Side-chain swaps in an antibody Fv against a PepSY domain protein

The target is a PepSY domain-containing protein from Methylophaga.

Target sequence: MILFMPSLVVARELPDDIEQGTSVNNISLPLTEITAAELAHVETGGRVLSVHFEYFEEEPIFRVKVLHDNGMVKTYRIHRDNGQRM

Starting Fv, with heavy and light chains each numbered sequentially: VH: QVQLVQSGAEVKKPGASVKVSCKASGYTSSYNPMNWVRQAPGQGLEWMGWILPYNGNTNYAQKVQGRVTMTADTSTSTAYMDLRSLRSDDTAVYYCARILGYYYGGKYTYTTVWGQGTTVTVSS VL: DIVMTQTPLSLSVTPGQPASISCKSSQSLVDDQGFTDLYWYLQKPGQPPQLLIYEADNRASGVPDRFSGSGSGTDFTLKISRVEAEDVGIYYCMQSSYLPFTFGQGTKVEIK

Computed backbone of the complex, before any changes:
């Protein structure tokens, strides 16, 4: 596994009309653990604390825990195939 | 399977410092912080802080803020907790732990892992 | 800081009988995605804590099905359907919704 080192990349929002099987914020689809973490960091600005794959309501998602600057830990579901938060 | 192995017991005088090591073996995600938790004799668990190994960022509990430094050496998979200006009420078992859980084994499992604990005794 | 309050603090159980432990948080642990960052740990005598339940009601890997967690918001319960001798130890609830992470005071479970 590659050690994830979040870069000082400029944060970007996901495009409104994400096409399945292409890319989002210059991150290729479908997502992997590494690219799901990168997308979560870009979208939230927070520090990624964990990533794992699961099925939620029969959809392939990554569950990502993110530490925000206010000390809150929030969990996000990010769809593997289109990068949308559910 | 991931294991966390800590350095041995320490006896210290008030005013001294202690540095506890925690070596991870097996696969671990660098996204999962290394937490330090202590337990004074006969008392409950107290979270002291954590370090994110992938970038070195830390967060410390207020009670130990200013006296603790947590570091990680990713080349040796070892985390360290350095507690300075020791007082008698720092006498405790100190644990390193992956509290937030991580993915282990092929298809399914969510678990955490704790080191065996390091007893630090502060007495004159 | 979120205060976690366990009751009872001590519990003496006849082998084979059920046990129930309550944990109350000073504020809601449910995030806006519906996750509840409430954990249950068992610390057996002379051992580090080990995870029993994650996210309020999910058993961790290798945990027997006699253990179950329930609850939401601020009120949580750990149940042991039939207490066995190996279940002796101190049970802690923990929240990880906000830093600092905080534990309940612990519930000591003994066999009588």

Nothing here is measured: every structure and every effect on binding is a model's prediction.

We begin with light D57S, in CDR-L2, where Asp57 makes no steady contact with the target. Following this swap, the Fv is predicted to bind more weakly. The mutant has no reliable pose, and the contacts do not explain the loss. The starting Fv remains the working design.

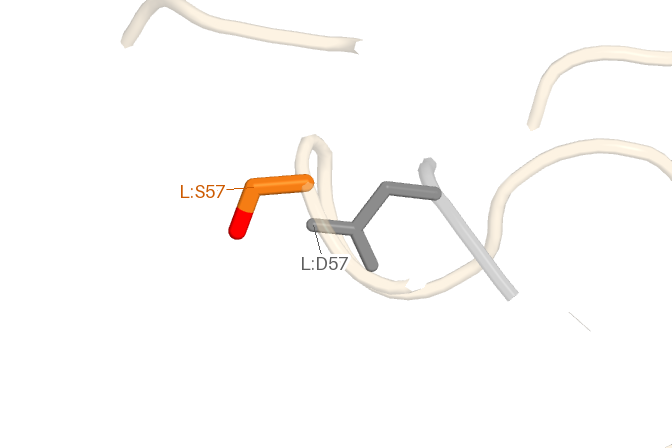
Light D57S, with no target residue near enough to draw; close-ups show old side chains in gray, new ones in orange and target residues in blue. Each close-up shows one of several predicted models, with close polar atoms joined by dashes; the discussion ignores those that don't recur across predictions.

Light E55D shortens a CDR-L2 glutamate that forms a salt bridge with target Arg63. We try it, and modelled binding drops. The mutant cannot be placed with confidence. Aspartate keeps the charge but is one methylene shorter, so reach may matter here. Glu55 stays.

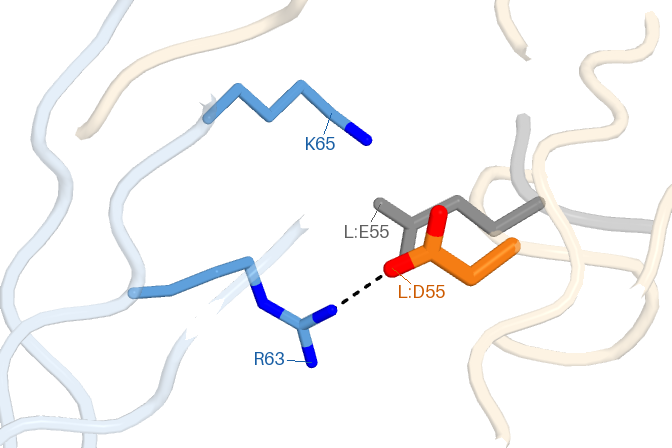
Light E55D with target Arg63 and Lys65.

Heavy L52W and light F101S come together. Heavy Leu52 rests against target Arg47 and Leu49, while light Phe101 only grazes target Val73. The predicted change in binding is a decrease, and no dependable pose emerges. Tryptophan may crowd its site, or serine may leave a cavity where the Fv chains meet; we cannot tell which swap is responsible. Neither is kept.

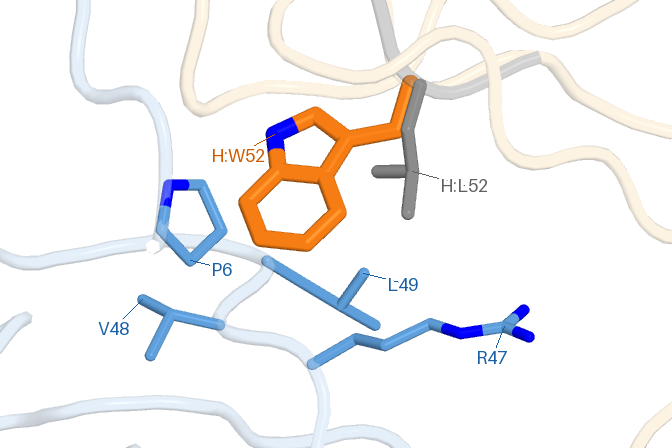
Heavy L52W, overlaid on the earlier pose, with target Pro6, Arg47, Val48 and Leu49.

Light E55F puts an aromatic ring in place of the glutamate paired with target Arg63. With it, the Fv is expected to hold the target less firmly. Again the pose is uncertain. Taken with E55D, this suggests that the position needs both negative charge and glutamate's length. We keep Glu55.

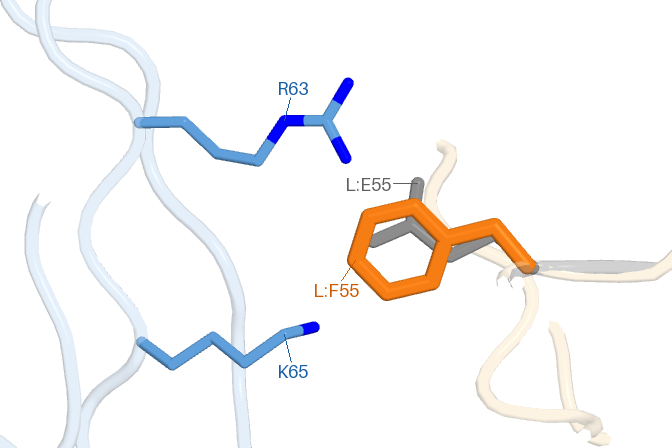
Light E55F, overlaid on the earlier pose, with target Arg63 and Lys65.

Light D31S changes a CDR-L1 aspartate that just brushes target Lys74 and Thr75. The predicted direction for binding is downward, and the model settles on no convincing pose. The aspartate may supply a useful charge near that lysine or help shape the loop, so it stays.

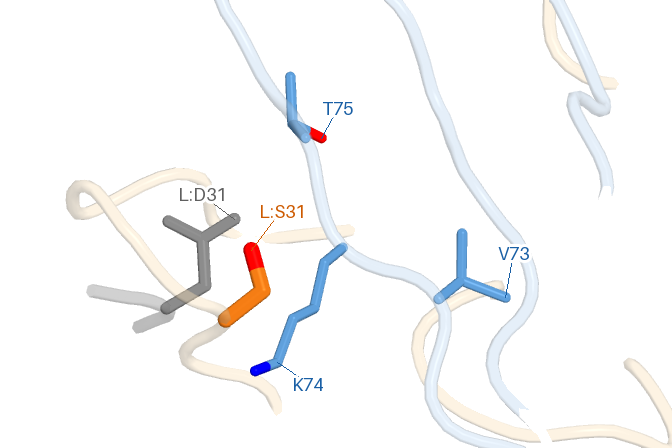
Light D31S with target Val73, Lys74 and Thr75.

Heavy N57D alters a CDR-H2 asparagine lying against target Arg47. Following the swap, the Fv is predicted to bind more strongly. Asp57 forms a salt bridge with that arginine. Elsewhere, heavy Tyr31 gains packing on target Val48, and light Asp31 and Asp32 on target Lys74. The likely lesson is that adding a complementary charge without changing shape makes more of an existing contact. This mutant becomes the working design.

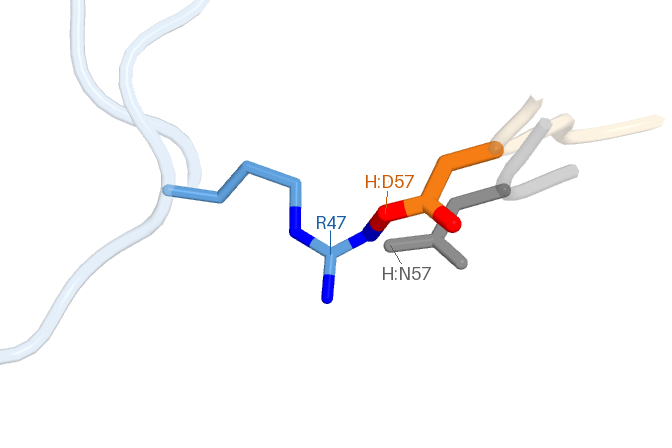
Heavy N57D with target Arg47.

Heavy I99E and L100I are neighbours in CDR-H3. Ile99 has no lasting target contact, and Leu100 packs against target Leu49. When we try the pair, computed binding rises. Glu99 lies against target His52 and forms a salt bridge with target Lys65, while Ile100 only skims His52. The pose shifts: heavy Tyr31 gains a backbone hydrogen bond with target Val51, heavy Tyr103 leaves target His52 and Glu54 for Tyr55, and heavy Tyr108 meets target Glu54. Light Glu55 loses a salt bridge to target Lys65. The new charge pair is a plausible cause, but the swaps are not separated. Both are carried forward.

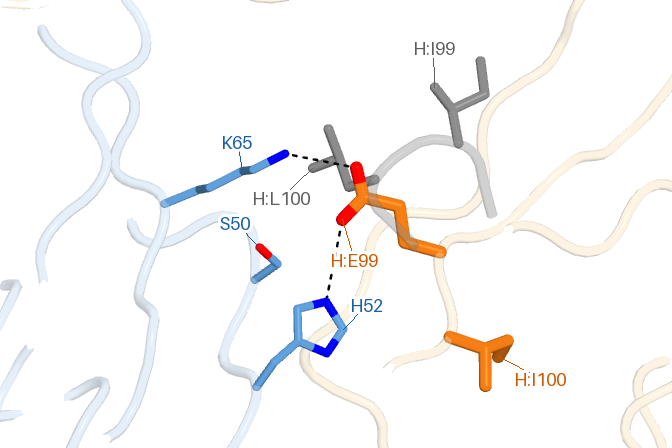
Heavy I99E and L100I, with the old binder laid onto the new pose, beside target Ser50, His52 and Lys65.

Light D37L replaces a CDR-L1 aspartate that forms a salt bridge with target Lys65. The modelled change in binding is an increase. Leu37 packs against target Lys65 and Val73. Lysine has a long hydrocarbon stem, and heavy Glu99 now pairs with its charged tip, so a nonpolar neighbour probably serves better than another acid. Leu37 joins the working design.

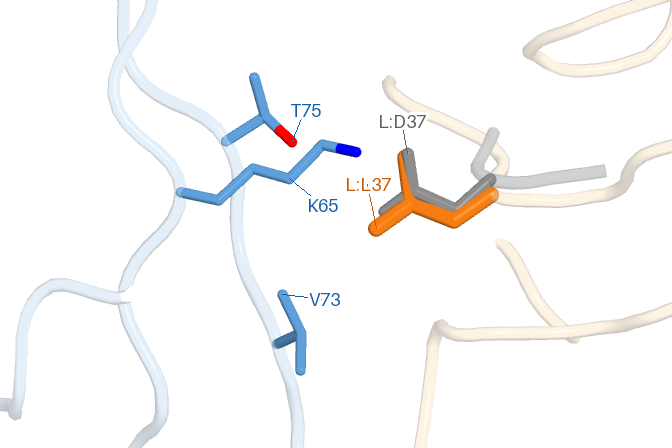
Light D37L with target Lys65, Val73 and Thr75.

Heavy Y108N shrinks a CDR-H3 tyrosine that leans on target Glu54. With this swap, the Fv is predicted to hold the target more firmly. Asn108 keeps that contact and adds a hydrogen bond to the backbone of target Tyr55. Heavy Trp50 and Leu52 gain packing on target Leu67 and Leu49 respectively, while heavy Tyr54 loses target Ile34. A short amide seems well suited to the exposed backbone of this strand, and we keep it.

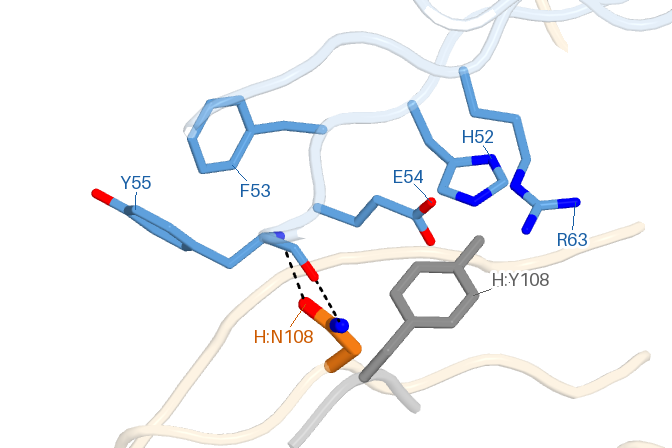
Heavy Y108N with target His52, Phe53, Glu54, Tyr55 and Arg63.

Heavy N32S comes with light L99S. Heavy Asn32 lightly touches target Leu49, Ser50 and Val51; light Leu99 packs on target Leu67 and shares a backbone hydrogen bond with target Gly71. Predicted binding moves upward. Heavy Ser32 remains a marginal contact, and light Ser99 keeps the backbone bond but gives up Leu67. Heavy Tyr31 gains target Leu49, heavy Tyr54 regains target Ile34, and the backbone of heavy Thr58 bonds to target Arg47, while the packing just gained by heavy Trp50 and Leu52 goes. Smaller side chains may let the loops settle differently, though neither swap can be credited alone. Both enter the working design.

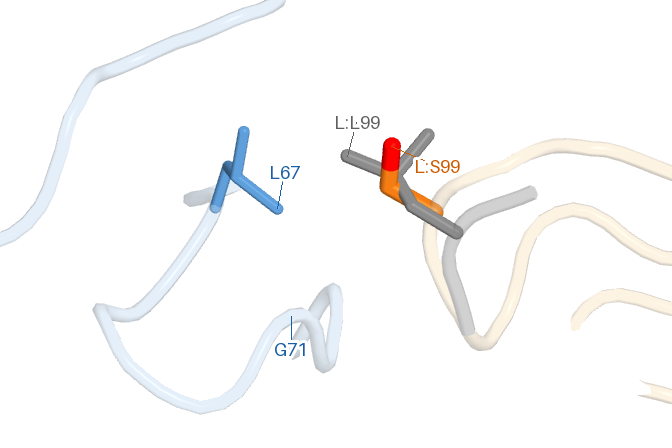
Light L99S with target Leu67 and Gly71.

Light F35Y adds a hydroxyl to a CDR-L1 ring resting on target Thr75 and Arg77. Following this swap, the Fv is predicted to bind about as strongly as before. Tyr35 keeps the packing and hydrogen bonds to Arg77. That bond may merely replace bonds to water. Phe35 stays.

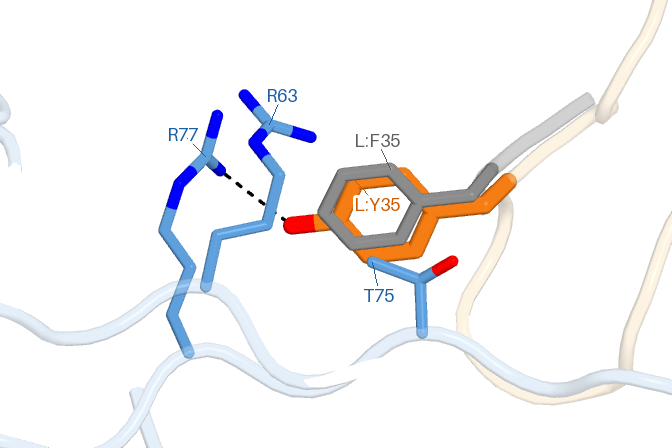
Light F35Y with target Arg63, Thr75 and Arg77.

Now consider heavy Y31E with heavy E99T. Tyr31 spans target Ile34, Ala37 and Val48 through Val51, with a backbone bond to Val51. Glu99 packs on and hydrogen bonds to target His52 and pairs with target Lys65. We try both, and modelled binding falls. Glu31 retains only the backbone bond, and Thr99 has no steady contact. The pose shifts, bringing some new packing but costing others, including the hydrogen bonds from heavy Gly101 to target His52 and light Tyr39 to target Lys65. Losing the nonpolar cover, the salt bridge or both could explain the fall. We discard the pair.

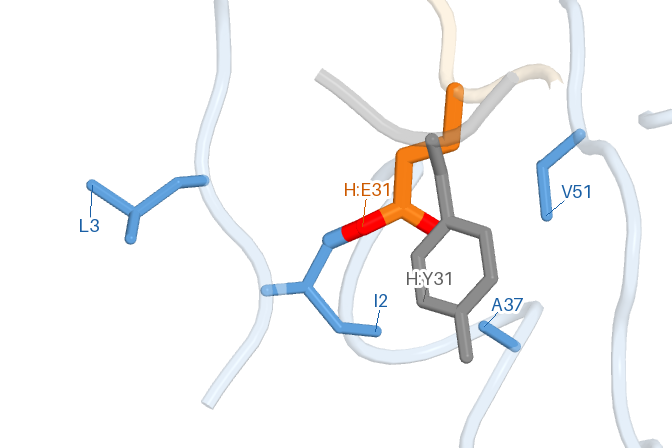
Heavy Y31E, with the old binder laid onto the new pose, beside target Ile2, Leu3, Ala37 and Val51.

Light Y39H changes a tyrosine that hydrogen bonds to target Lys65. The computed change in binding is essentially none. His39 makes no steady contact, but light Glu55 recovers its salt bridge with that lysine, which may compensate. The working design is unchanged.

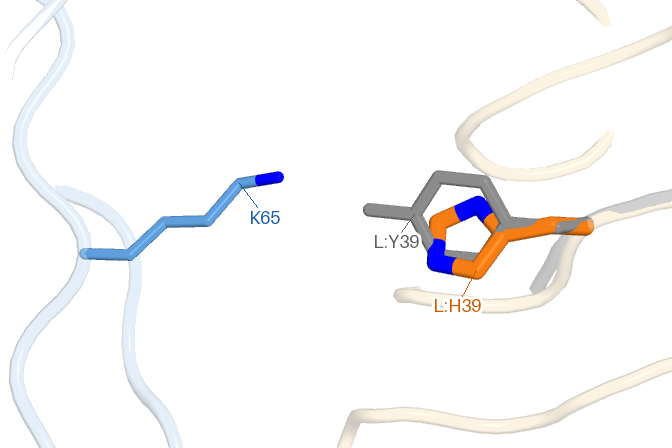
Light Y39H with target Lys65.

Heavy S29Y enlarges a CDR-H1 serine that hydrogen bonds to target Glu33. With it, the Fv is expected to hold the target about as firmly. Tyr29 only grazes target Glu33 and Ile34, which suggests that the bond contributes little and the ring finds little to grip. Ser29 stays.

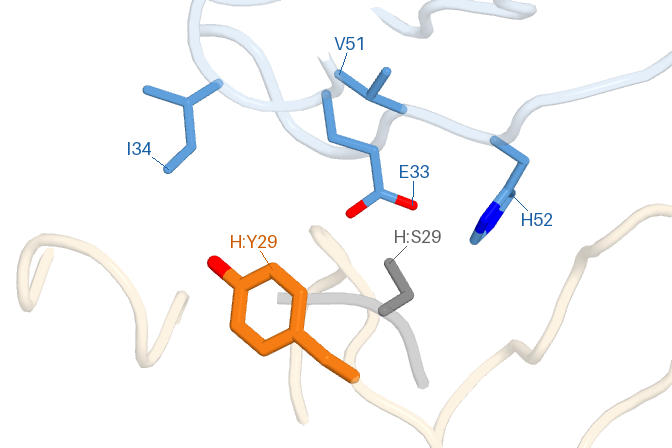
Heavy S29Y with target Glu33, Ile34, Val51 and His52.

Heavy T28S is paired with heavy Y110I. Thr28 has no regular target contact, and Tyr110 hydrogen bonds to target Lys65. Predicted binding shows no clear movement either way. Neither new residue holds a contact. Heavy Glu99 loses its packing on target His52, heavy Gly101 its bond to that histidine, and light Asp31 its packing on target Met72. The contacts do not explain why these losses cost so little. Neither swap is adopted.

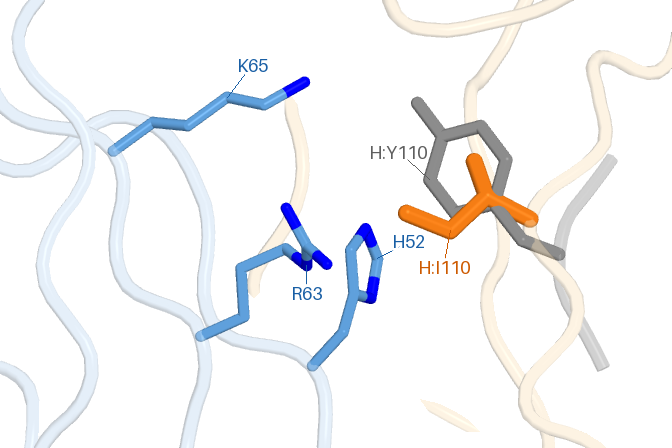
Heavy Y110I with target His52, Arg63 and Lys65.

Heavy S29T and Y31I alter the serine bonded to target Glu33 and the tyrosine covering target Ile34, Ala37 and Val48 through Val51. Following these swaps, the Fv is predicted to bind about as strongly as before. Thr29 loses the hydrogen bond. Ile31 packs on target Glu33, Ile34, Ser50 and Val51 and keeps the backbone bond to Val51. Heavy Leu52 regains target Leu49, while heavy Tyr54 loses target Ile34. Position 31 may therefore need nonpolar bulk more than a ring as such. The working design stands.

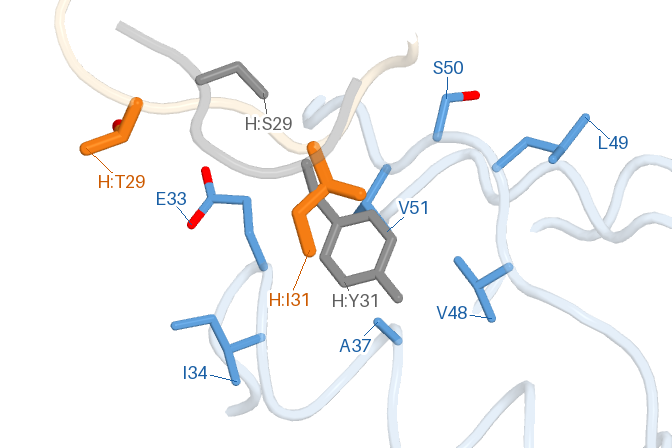
Heavy Y31I and S29T with target Glu33, Ile34, Ala37 and Val48 through Val51.

The best design carries heavy N32S, N57D, I99E, L100I and Y108N with light D37L and L99S. It is predicted to bind far better than the starting Fv, with a confidently modelled interface.

Final sequences: VH: QVQLVQSGAEVKKPGASVKVSCKASGYTSSYSPMNWVRQAPGQGLEWMGWILPYNGDTNYAQKVQGRVTMTADTSTSTAYMDLRSLRSDDTAVYYCAREIGYYYGGKNTYTTVWGQGTTVTVSS VL: DIVMTQTPLSLSVTPGQPASISCKSSQSLVDDQGFTLLYWYLQKPGQPPQLLIYEADNRASGVPDRFSGSGSGTDFTLKISRVEAEDVGIYYCMQSSYSPFTFGQGTKVEIK

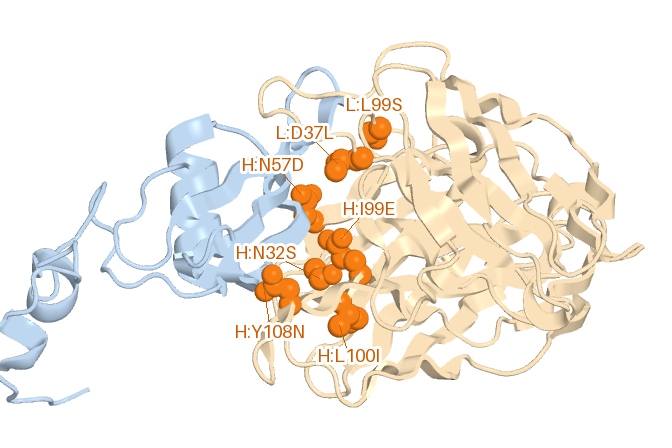
The final complex, with the target in pale blue, the binder in pale orange and side chains that differ from the start as orange spheres.

What does this target want? The predictions favor acids placed against its basic residues: heavy Asp57 at target Arg47, heavy Glu99 at target Lys65 and His52, light Glu55 at target Arg63, and light Asp31 and Asp32 around target Lys74. They favor nonpolar packing alongside these, with leucine at light 37 on target Lys65 and Val73, tyrosine or perhaps isoleucine at heavy 31 between the target's helix and strand, and an aromatic ring at light 35. The target's backbone also offers hydrogen bonds, to the small amide of heavy Asn108 and to the main chain of heavy 31, light 97 and light 99.

The predictions argue against shortening light Glu55 or making it aromatic, and against replacing light Asp31 or Asp57 with serine. They also disfavor heavy L52W with light F101S, and heavy Y31E with E99T, each judged only as a pair. Adding a hydrogen bond at light 35, or giving one up at heavy 29, heavy 110 or light 39, makes little predicted difference.